Researcher: A helical threonine sits at the heart of this site, on a c-type cytochrome from Rhodobacterales. The target sequence is MLRAASLLFVSFAVTPAWATENGLGQGIFNTNCIICHGETGAGDDETPDIRGIPLGALRRALHGFDKMPEFALDDDAVAALHAYLRSLDPES

The starting nanobody, the first parent sequence, is DVQLQESGGGSVQAGGSLTLSCTASGLTSSNYLTGWYRQAPGKERELIATILSAGSKKYKDSVQGRFIITRDNTGDNTKSTVTLQMNRLKPEDTAVYYCNTRDGYTRKRTWGQGTRVTVSS

Here is the predicted structure of the unmutated complex.
């Protein structure tokens, strides 16, 4: 009988999950964000730079505040958008 | 290609209402944003109302509370109608009104040919 202590340490290969979600994230950006935050997400004098925004800050912003409307995006859509915005960060 | 057709423009007295429509055809998906722009004589074209693909809406301050943008899909991803209900119209709302779409995949923007709104005092 094999030993019961066969709990192998599963190494999760870091796959570029953002690469598989970039199509969805890019589509969301292009139809919800780009008109205010610009082609690169860098914003302008009136609209903040959102390139590389932390996930918690993104989630809070998507609930709406001041001039930014609320967005009804599910968790998978938010994750895809976050990955896309991180890919736009010039320091990443 | 996407094609846009605006309608509903015309002349109205101050305080009146008009409803503009923008029918988009040739859409390849529901992943579009739609904006209403206007250009008054001697002024630059300005964005006044947007309905985003997620359904969120944004208005320029000068029309907030008076204009309502809505989207009606026919259940067909190739066609969309966006309306702009304009209430309590003022002479400064006189302009040519344009609709515009942006494709989520190609980023291509498509403009309608415009519909004229005249508000007389």
């Amino acid at each position: 009988m094999l030993r019961a202590a066969s709990l192998l340490f599963v190494s999760f290969a870091v796959t570029p999950a953002w690469a598989t979600e970039n199509g969805l994230g890019q589509g969301i950006f292009n139809t919800n964000c780009i008109i205010c935050h610009g082609e690169t997400g860098a914003g302008d004098d009136e609209t903040p730079d959102i390139r590389g925004i932390p996930l918690g800050a993104l989630r809070r912003a998507l609930h709406g505040f001041d001039k930014m409307p609320e967005f009804a995006l599910d968790d998978d859509a938010v994750a895809a958008l976050h990955a896309y915005l991180r890919s736009l960060d010039p320091e990443s | 290609d996407v094609q846009l057709q605006e309608s509903g423009g015309g002349s109205v007295q101050a305080g009146g209402s008009l409803t503009l429509s923008c029918t988009a055809s040739g859409l390849t998906s529901s992943n579009y944003l739609t904006g209403w722009y206007r250009q008054a004589p001697g002024k630059e074209r300005e964005l006044i109302a947007t309905i985003l693909s997620a359904g969120s809406k944004k208005y320029k301050d000068s029309v907030q509370g008076r204009f309502i943008i809505t989207r009606d899909n026919t259940g067909d991803n190739t066609k969309s109608t966006v309306t702009l209900q304009m209430n309590r119209l003022k002479p400064e709302d006189t302009a040519v009104y344009y609709c515009n779409t942006r494709d989520g995949y190609t980023r291509k923007r498509t403009w309608g040919q415009g519909t004229r709104v005249t508000v007389s005092s």

Modeller: All structures and binding changes here are computational predictions, not observations. Numbering is sequential along each chain, not by an antibody scheme. That threonine is target Thr31. Swaps are always in the binder, and the contacts named for them are on the target.

Researcher: Does Leu52Val+Lys57Gln+Lys58Arg improve binding? In CDR2, Leu52 rests against target Asn32 and Phe71, Lys57 grazes Pro69, and Lys58 brushes Cys36 and Lys67.

Modeller: No, predicted binding drops, and no reliable pose emerges. Valine may be too short to reach Phe71, but the swaps aren't separated.

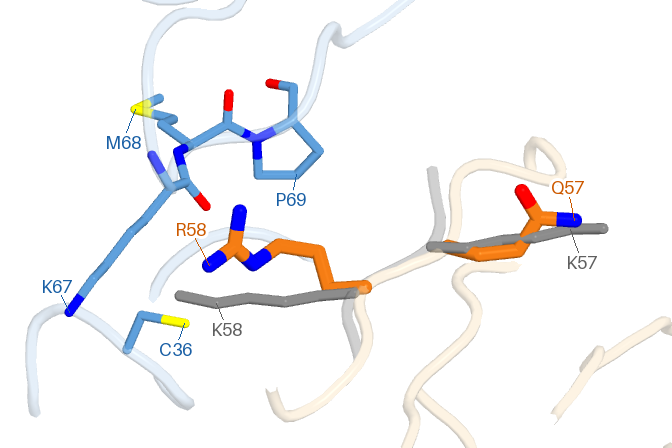
Lys57Gln and Lys58Arg near target Lys67 and Pro69, with old side chains gray, new ones orange and target residues blue. The close-ups each come from a single predicted structure, whose polar contacts are dashed; the text follows the consensus of the predictions, so the two can differ.

Researcher: Ser53 in CDR2 hydrogen-bonds to target Thr31 and Asn32, and pairs backbones with Thr31. With Ser53Leu, gain or loss?

Modeller: A predicted loss, with no dependable placement. Leucine adds bulk and lacks the hydroxyl this close polar contact probably needs.

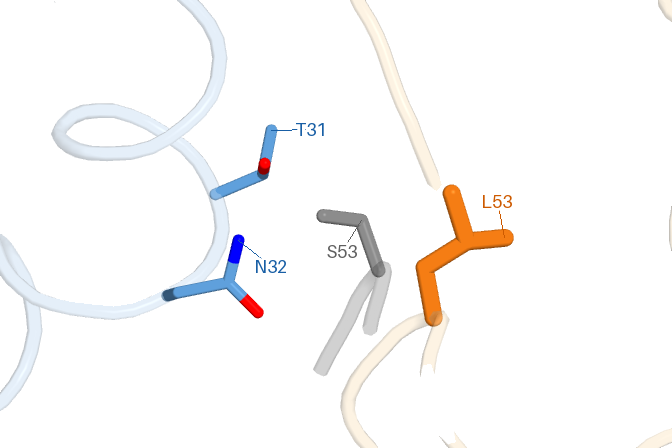
Ser53Leu beside target Thr31 and Asn32.

Researcher: Does Asn31His+Arg107His favour the complex? Asn31 in CDR1 touches target Gly27 and bonds to Thr31. Arg107 in CDR3 bonds to Asn30 and Tyr84, contacts Ile34 and salt-bridges Glu39.

Modeller: The complex is disfavoured in the model, and its geometry is uncertain. Either ring could disturb those hydrogen bonds.

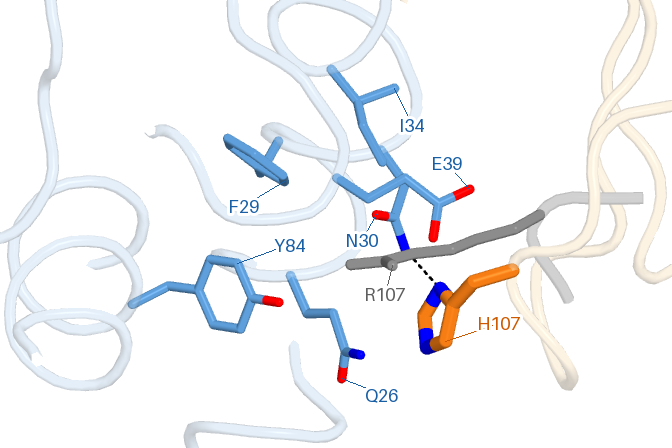
Arg107His near target Asn30, Ile34, Glu39 and Tyr84.

Researcher: The backbone of Gly104 in CDR3 bonds to target Asn30. How does the candidate bind after Gly104Tyr?

Modeller: Probably less well, as no convincing pose is predicted. A large ring may crowd the helix.

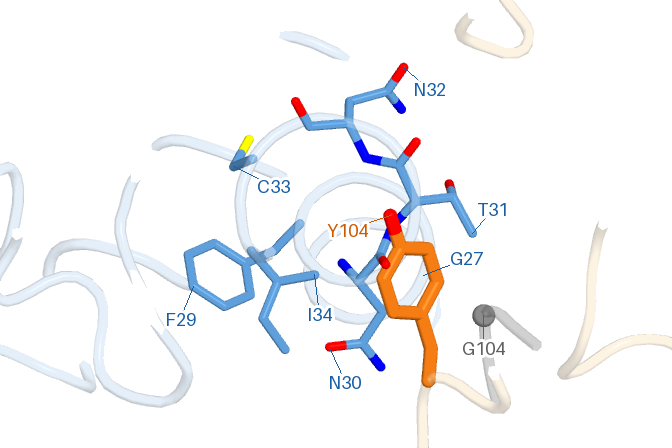
Gly104Tyr near target Asn30 and Thr31.

Researcher: Ala54 in CDR2 makes a backbone hydrogen bond with target Asn32. Is Ala54Asn an upgrade?

Modeller: It's a predicted downgrade, without a trustworthy pose. The bond needs no side chain, so the amide may only get in the way.

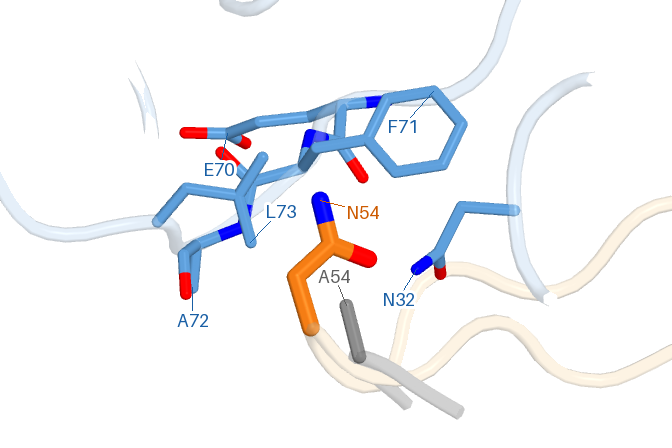
Ala54Asn near target Asn32, Phe71 and Leu73.

Researcher: Would Gly104Asp, at that backbone contact with target Asn30, strengthen binding?

Modeller: No, it is expected to weaken, and the placement is unclear. Since aspartate and tyrosine both lose, the loop may need glycine's size or flexibility.

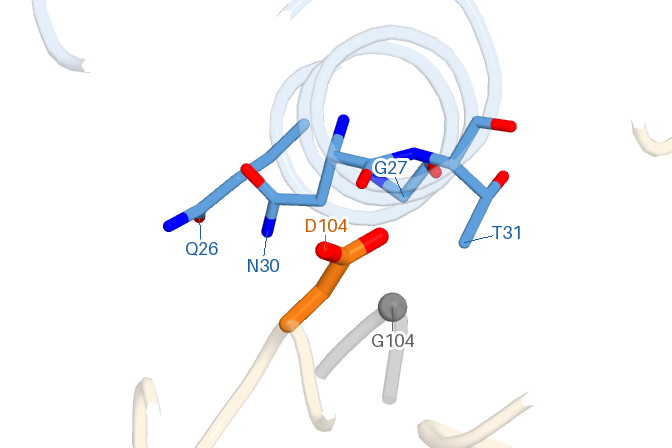
Gly104Asp near target Gly27, Asn30 and Thr31.

Researcher: Does Ser30Arg+Asn31Ile+Ala54Thr help? Ser30 in CDR1 has no lasting contact, Asn31 bonds to target Thr31, and Ala54 to Asn32.

Modeller: No, computed binding falls, with no credible pose. Branched side chains may fit poorly at both contacts, though no swap can be singled out.

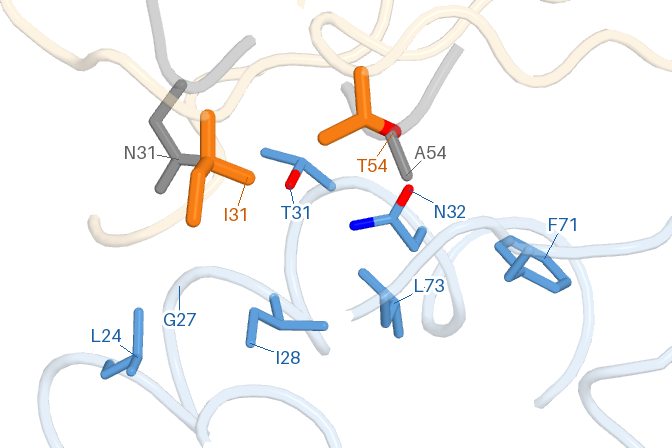
Asn31Ile and Ala54Thr near target Gly27, Thr31 and Asn32.

Researcher: Gain or loss for Gly104Asp+Tyr105Phe+Arg107His? Gly104 and Arg107 bond to target Asn30, while Tyr105 in CDR3 skims Gly23 and Asn30.

Modeller: A modelled loss, and the pose is unresolved. Gly104Asp loses alone, so this says little about its companions.

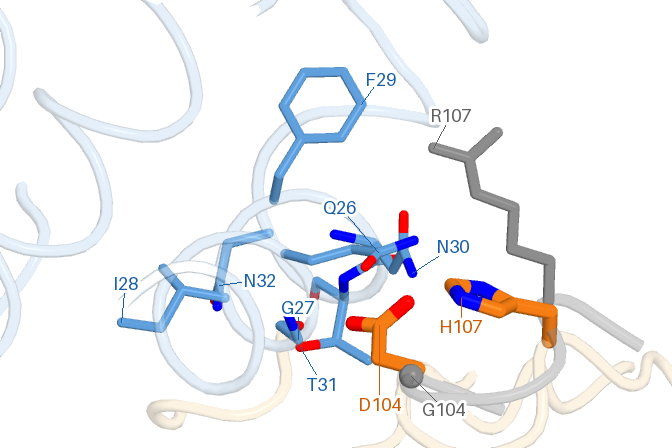
Gly104Asp and Arg107His near target Gln26, Asn30 and Thr31.

Researcher: Is the complex favoured by Asn31Tyr+Ser56Met+Arg102Tyr? Asn31 bonds to target Thr31. Ser56 in CDR2 lies against Pro69 and Phe71 and bonds to Glu70's backbone. Arg102 in CDR3 touches Ile34 and salt-bridges Glu39.

Modeller: It's predicted to be disfavoured, with no settled arrangement. Polar links are at risk in every loop, and tyrosine cannot replace arginine's charge.

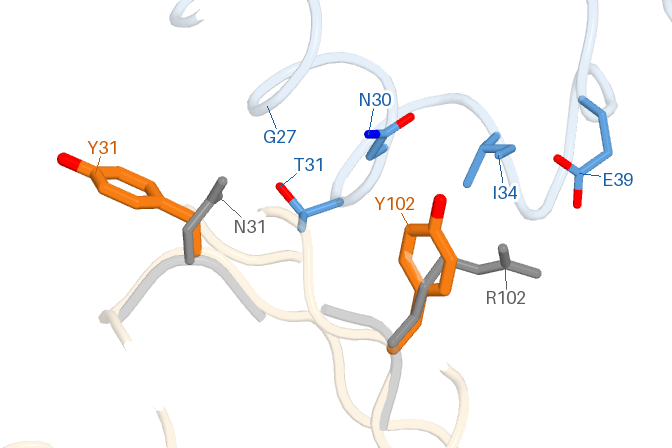
Asn31Tyr and Arg102Tyr near target Thr31, Ile34 and Glu39.

Researcher: How about Asn31Ile alone, where the asparagine meets target Gly27 and Thr31?

Modeller: Probably weaker binding, and the model finds no firm pose. Isoleucine is similar in size, which suggests the amide's hydrogen bonding or shape matters.

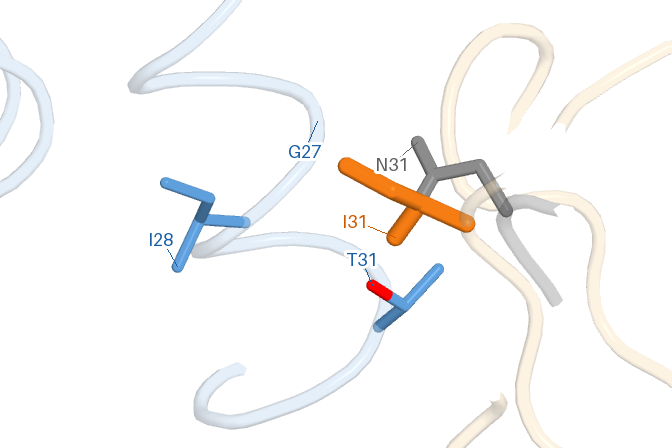
Asn31Ile near target Gly27, Ile28 and Thr31.

Researcher: Is Arg107Asn an upgrade? The arginine reaches target Asn30, Ile34, Glu39 and Tyr84.

Modeller: Yes, a predicted upgrade, and it becomes the parent sequence. Asn107 keeps only the packing against Asn30. Binder Thr50 now meets target Ile35, while binder Asn31 loses its packing with Gly27. The contacts don't explain the gain, though removing one of two arginines crowding Glu39 might help.

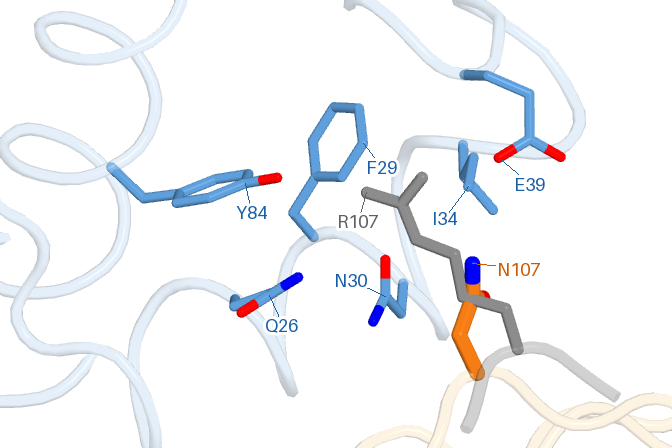
Arg107Asn near target Asn30, Ile34, Glu39 and Tyr84.

Researcher: Would Leu33Glu+Ser56Val strengthen binding? Leu33 in CDR1 leans on target Thr31 and Ile35. Ser56 touches Pro69 and Phe71 and bonds to Glu70.

Modeller: Yes, predicted binding gets much stronger, and both swaps carry forward. Glu33 retains only Thr31, while Val56 keeps Pro69 and Phe71 without the hydrogen bond. Valine plausibly suits those nonpolar rings, but the contacts explain neither the size of the gain nor which swap supplies it.

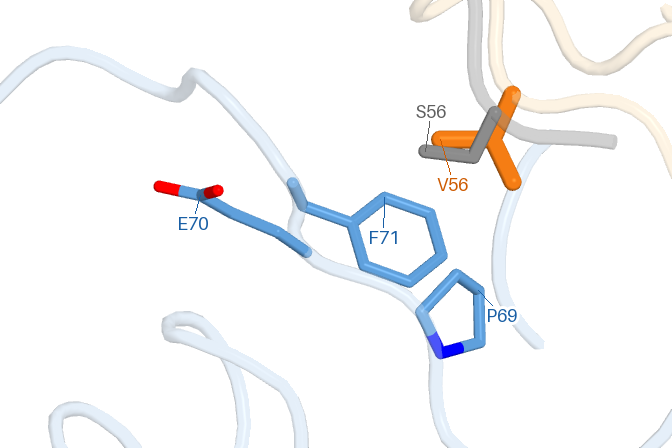
Ser56Val beside target Pro69, Glu70 and Phe71.

Researcher: In this parent sequence, Asn107 touches target Asn30 and also bonds to Glu39. Does Asn107Phe improve things?

Modeller: No, computed binding falls sharply, leaving no reliable pose. Phenylalanine cannot make that bond and is probably too bulky.

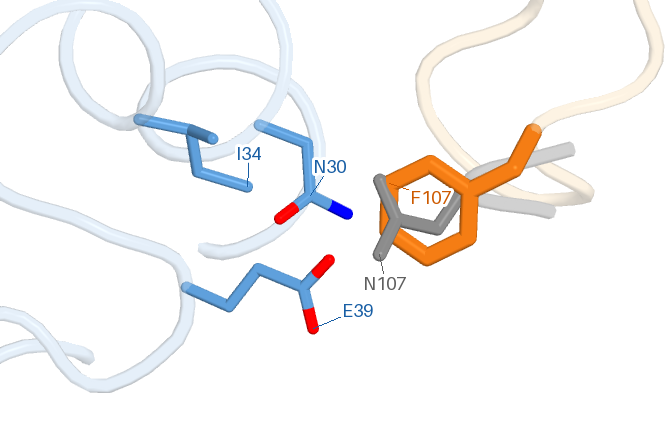
Asn107Phe near target Asn30, Ile34 and Glu39.

Researcher: Gain or loss with Val56Ser+Asn107Arg? Val56 rests on target Pro69 and Phe71, and Asn107 on Asn30, bonding to Glu39.

Modeller: A large predicted loss. Ser56 recovers its Glu70 bond, binder Lys58 bonds to target Lys67's backbone, and Arg107 regains Asn30, Ile34 and Tyr84. Yet neither Arg107 nor binder Arg102 now salt-bridges Glu39. The arginines may interfere with each other, although the serine could contribute.

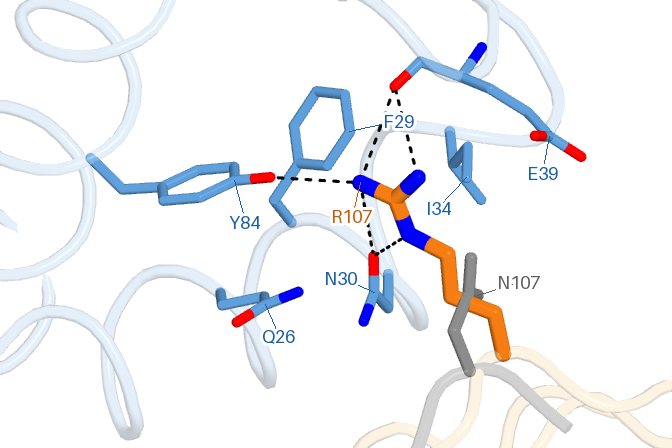
Asn107Arg near target Asn30, Ile34, Glu39 and Tyr84.

Researcher: Does Glu33Asp+Val56Asp favour the complex? Glu33 contacts target Thr31, and Val56 contacts Pro69 and Phe71.

Modeller: The model strongly disfavours it and offers no believable pose. A carboxylate against nonpolar rings, beside Glu70, is a likely cost, but shortening Glu33 may also matter.

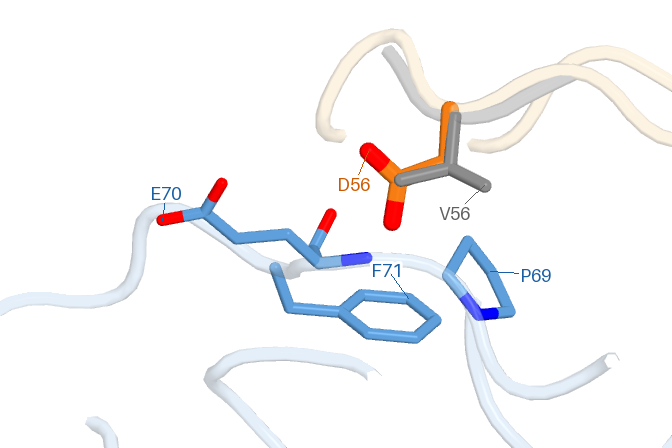
Val56Asp beside target Pro69, Glu70 and Phe71.

Researcher: How well does Ser53Asn bind? The serine bonds to target Thr31 and Asn32.

Modeller: Probably far less well. Asn53 keeps the backbone pairing and packing with Thr31, but loses the other hydrogen bonds. Taken with the leucine candidate, this suggests that a small hydroxyl matters, and polarity alone is insufficient.

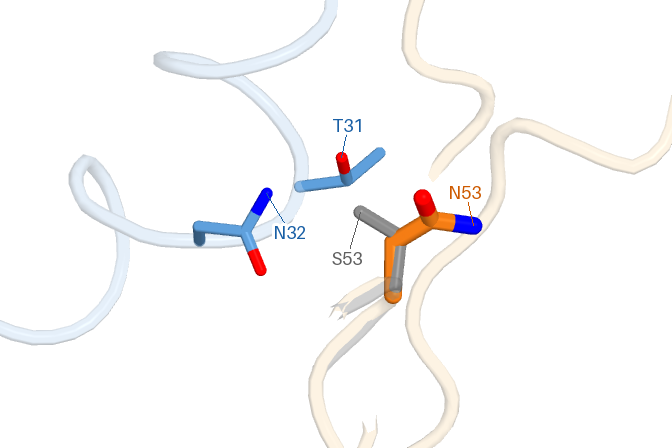
Ser53Asn beside target Thr31 and Asn32.

Researcher: Is Asn31Lys+Tyr32Trp an upgrade? Asn31 now bonds to both target Thr31 and Gly27's backbone, while Tyr32 in CDR1 just grazes Thr31.

Modeller: No, a steep predicted downgrade. Neither new residue holds a contact, the binder shifts, and its Arg102 leaves target Ile34. Losing the amide may unseat CDR1, though tryptophan's bulk could too.

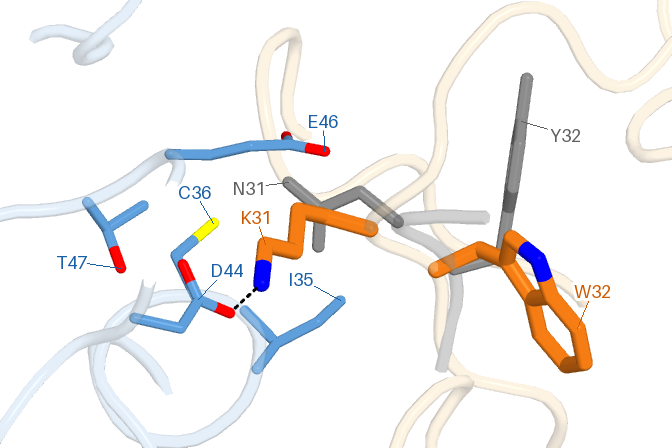
Asn31Lys and Tyr32Trp, with target Ile35, Cys36, Asp44, Glu46 and Thr47 drawn.

Researcher: Would Glu33Gln+Val56Ser+Tyr105Phe strengthen binding? Glu33 touches target Thr31, Val56 meets Pro69 and Phe71, and Tyr105 skims Gly23.

Modeller: Yes, it is predicted to strengthen, and all three swaps stay. Gln33 and Phe105 keep the same contacts, Ser56 adds back the Glu70 bond, and binder Lys58 bonds to target Lys67's backbone. Those bonds, or removing a charge near an acidic target, may help, but none is isolated. Serine's presence here points to Arg107 as the likelier problem in Val56Ser+Asn107Arg.

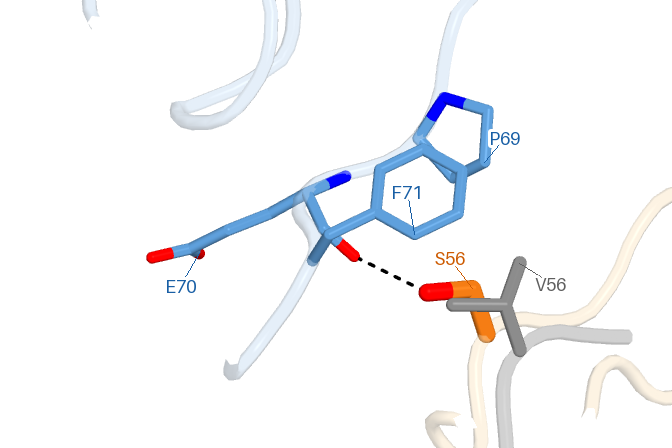
Val56Ser beside target Pro69, Glu70 and Phe71.

Researcher: Which design is best overall?

Modeller: That last candidate, which differs from the start by Leu33Gln+Tyr105Phe+Arg107Asn. It has a confidently modelled interface and far better predicted binding. Its sequence is DVQLQESGGGSVQAGGSLTLSCTASGLTSSNYQTGWYRQAPGKERELIATILSAGSKKYKDSVQGRFIITRDNTGDNTKSTVTLQMNRLKPEDTAVYYCNTRDGFTNKRTWGQGTRVTVSS

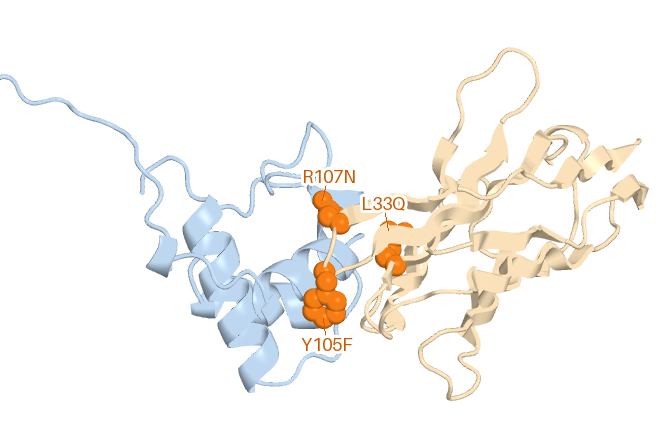
The final complex, with the target pale blue, the binder pale orange and side chains that differ from the start as orange spheres.

Researcher: What does this target want from a binder?

Modeller: The predictions favour compact polar contacts along its helix. Binder Asn31 and Ser53 hydrogen-bond to target Thr31, while Ala54 and Gly104 make backbone bonds to target Asn32 and Asn30 and seem best left small. Near target Glu39, they favour binder Arg102 accompanied by a short, neutral Asn107.

Binder Leu47 and Leu52 cover target Ile35 and Phe71, and Lys58 reaches Cys36 and Lys67, though none is varied alone. The better designs carry glutamine or glutamate at binder position 33 and serine or valine at 56, always changed alongside other positions.

The predictions argue against enlarging binder positions 53, 54 or 104, replacing Asn31, putting arginine or an aromatic ring at 107 and, less certainly, placing an acid at 56.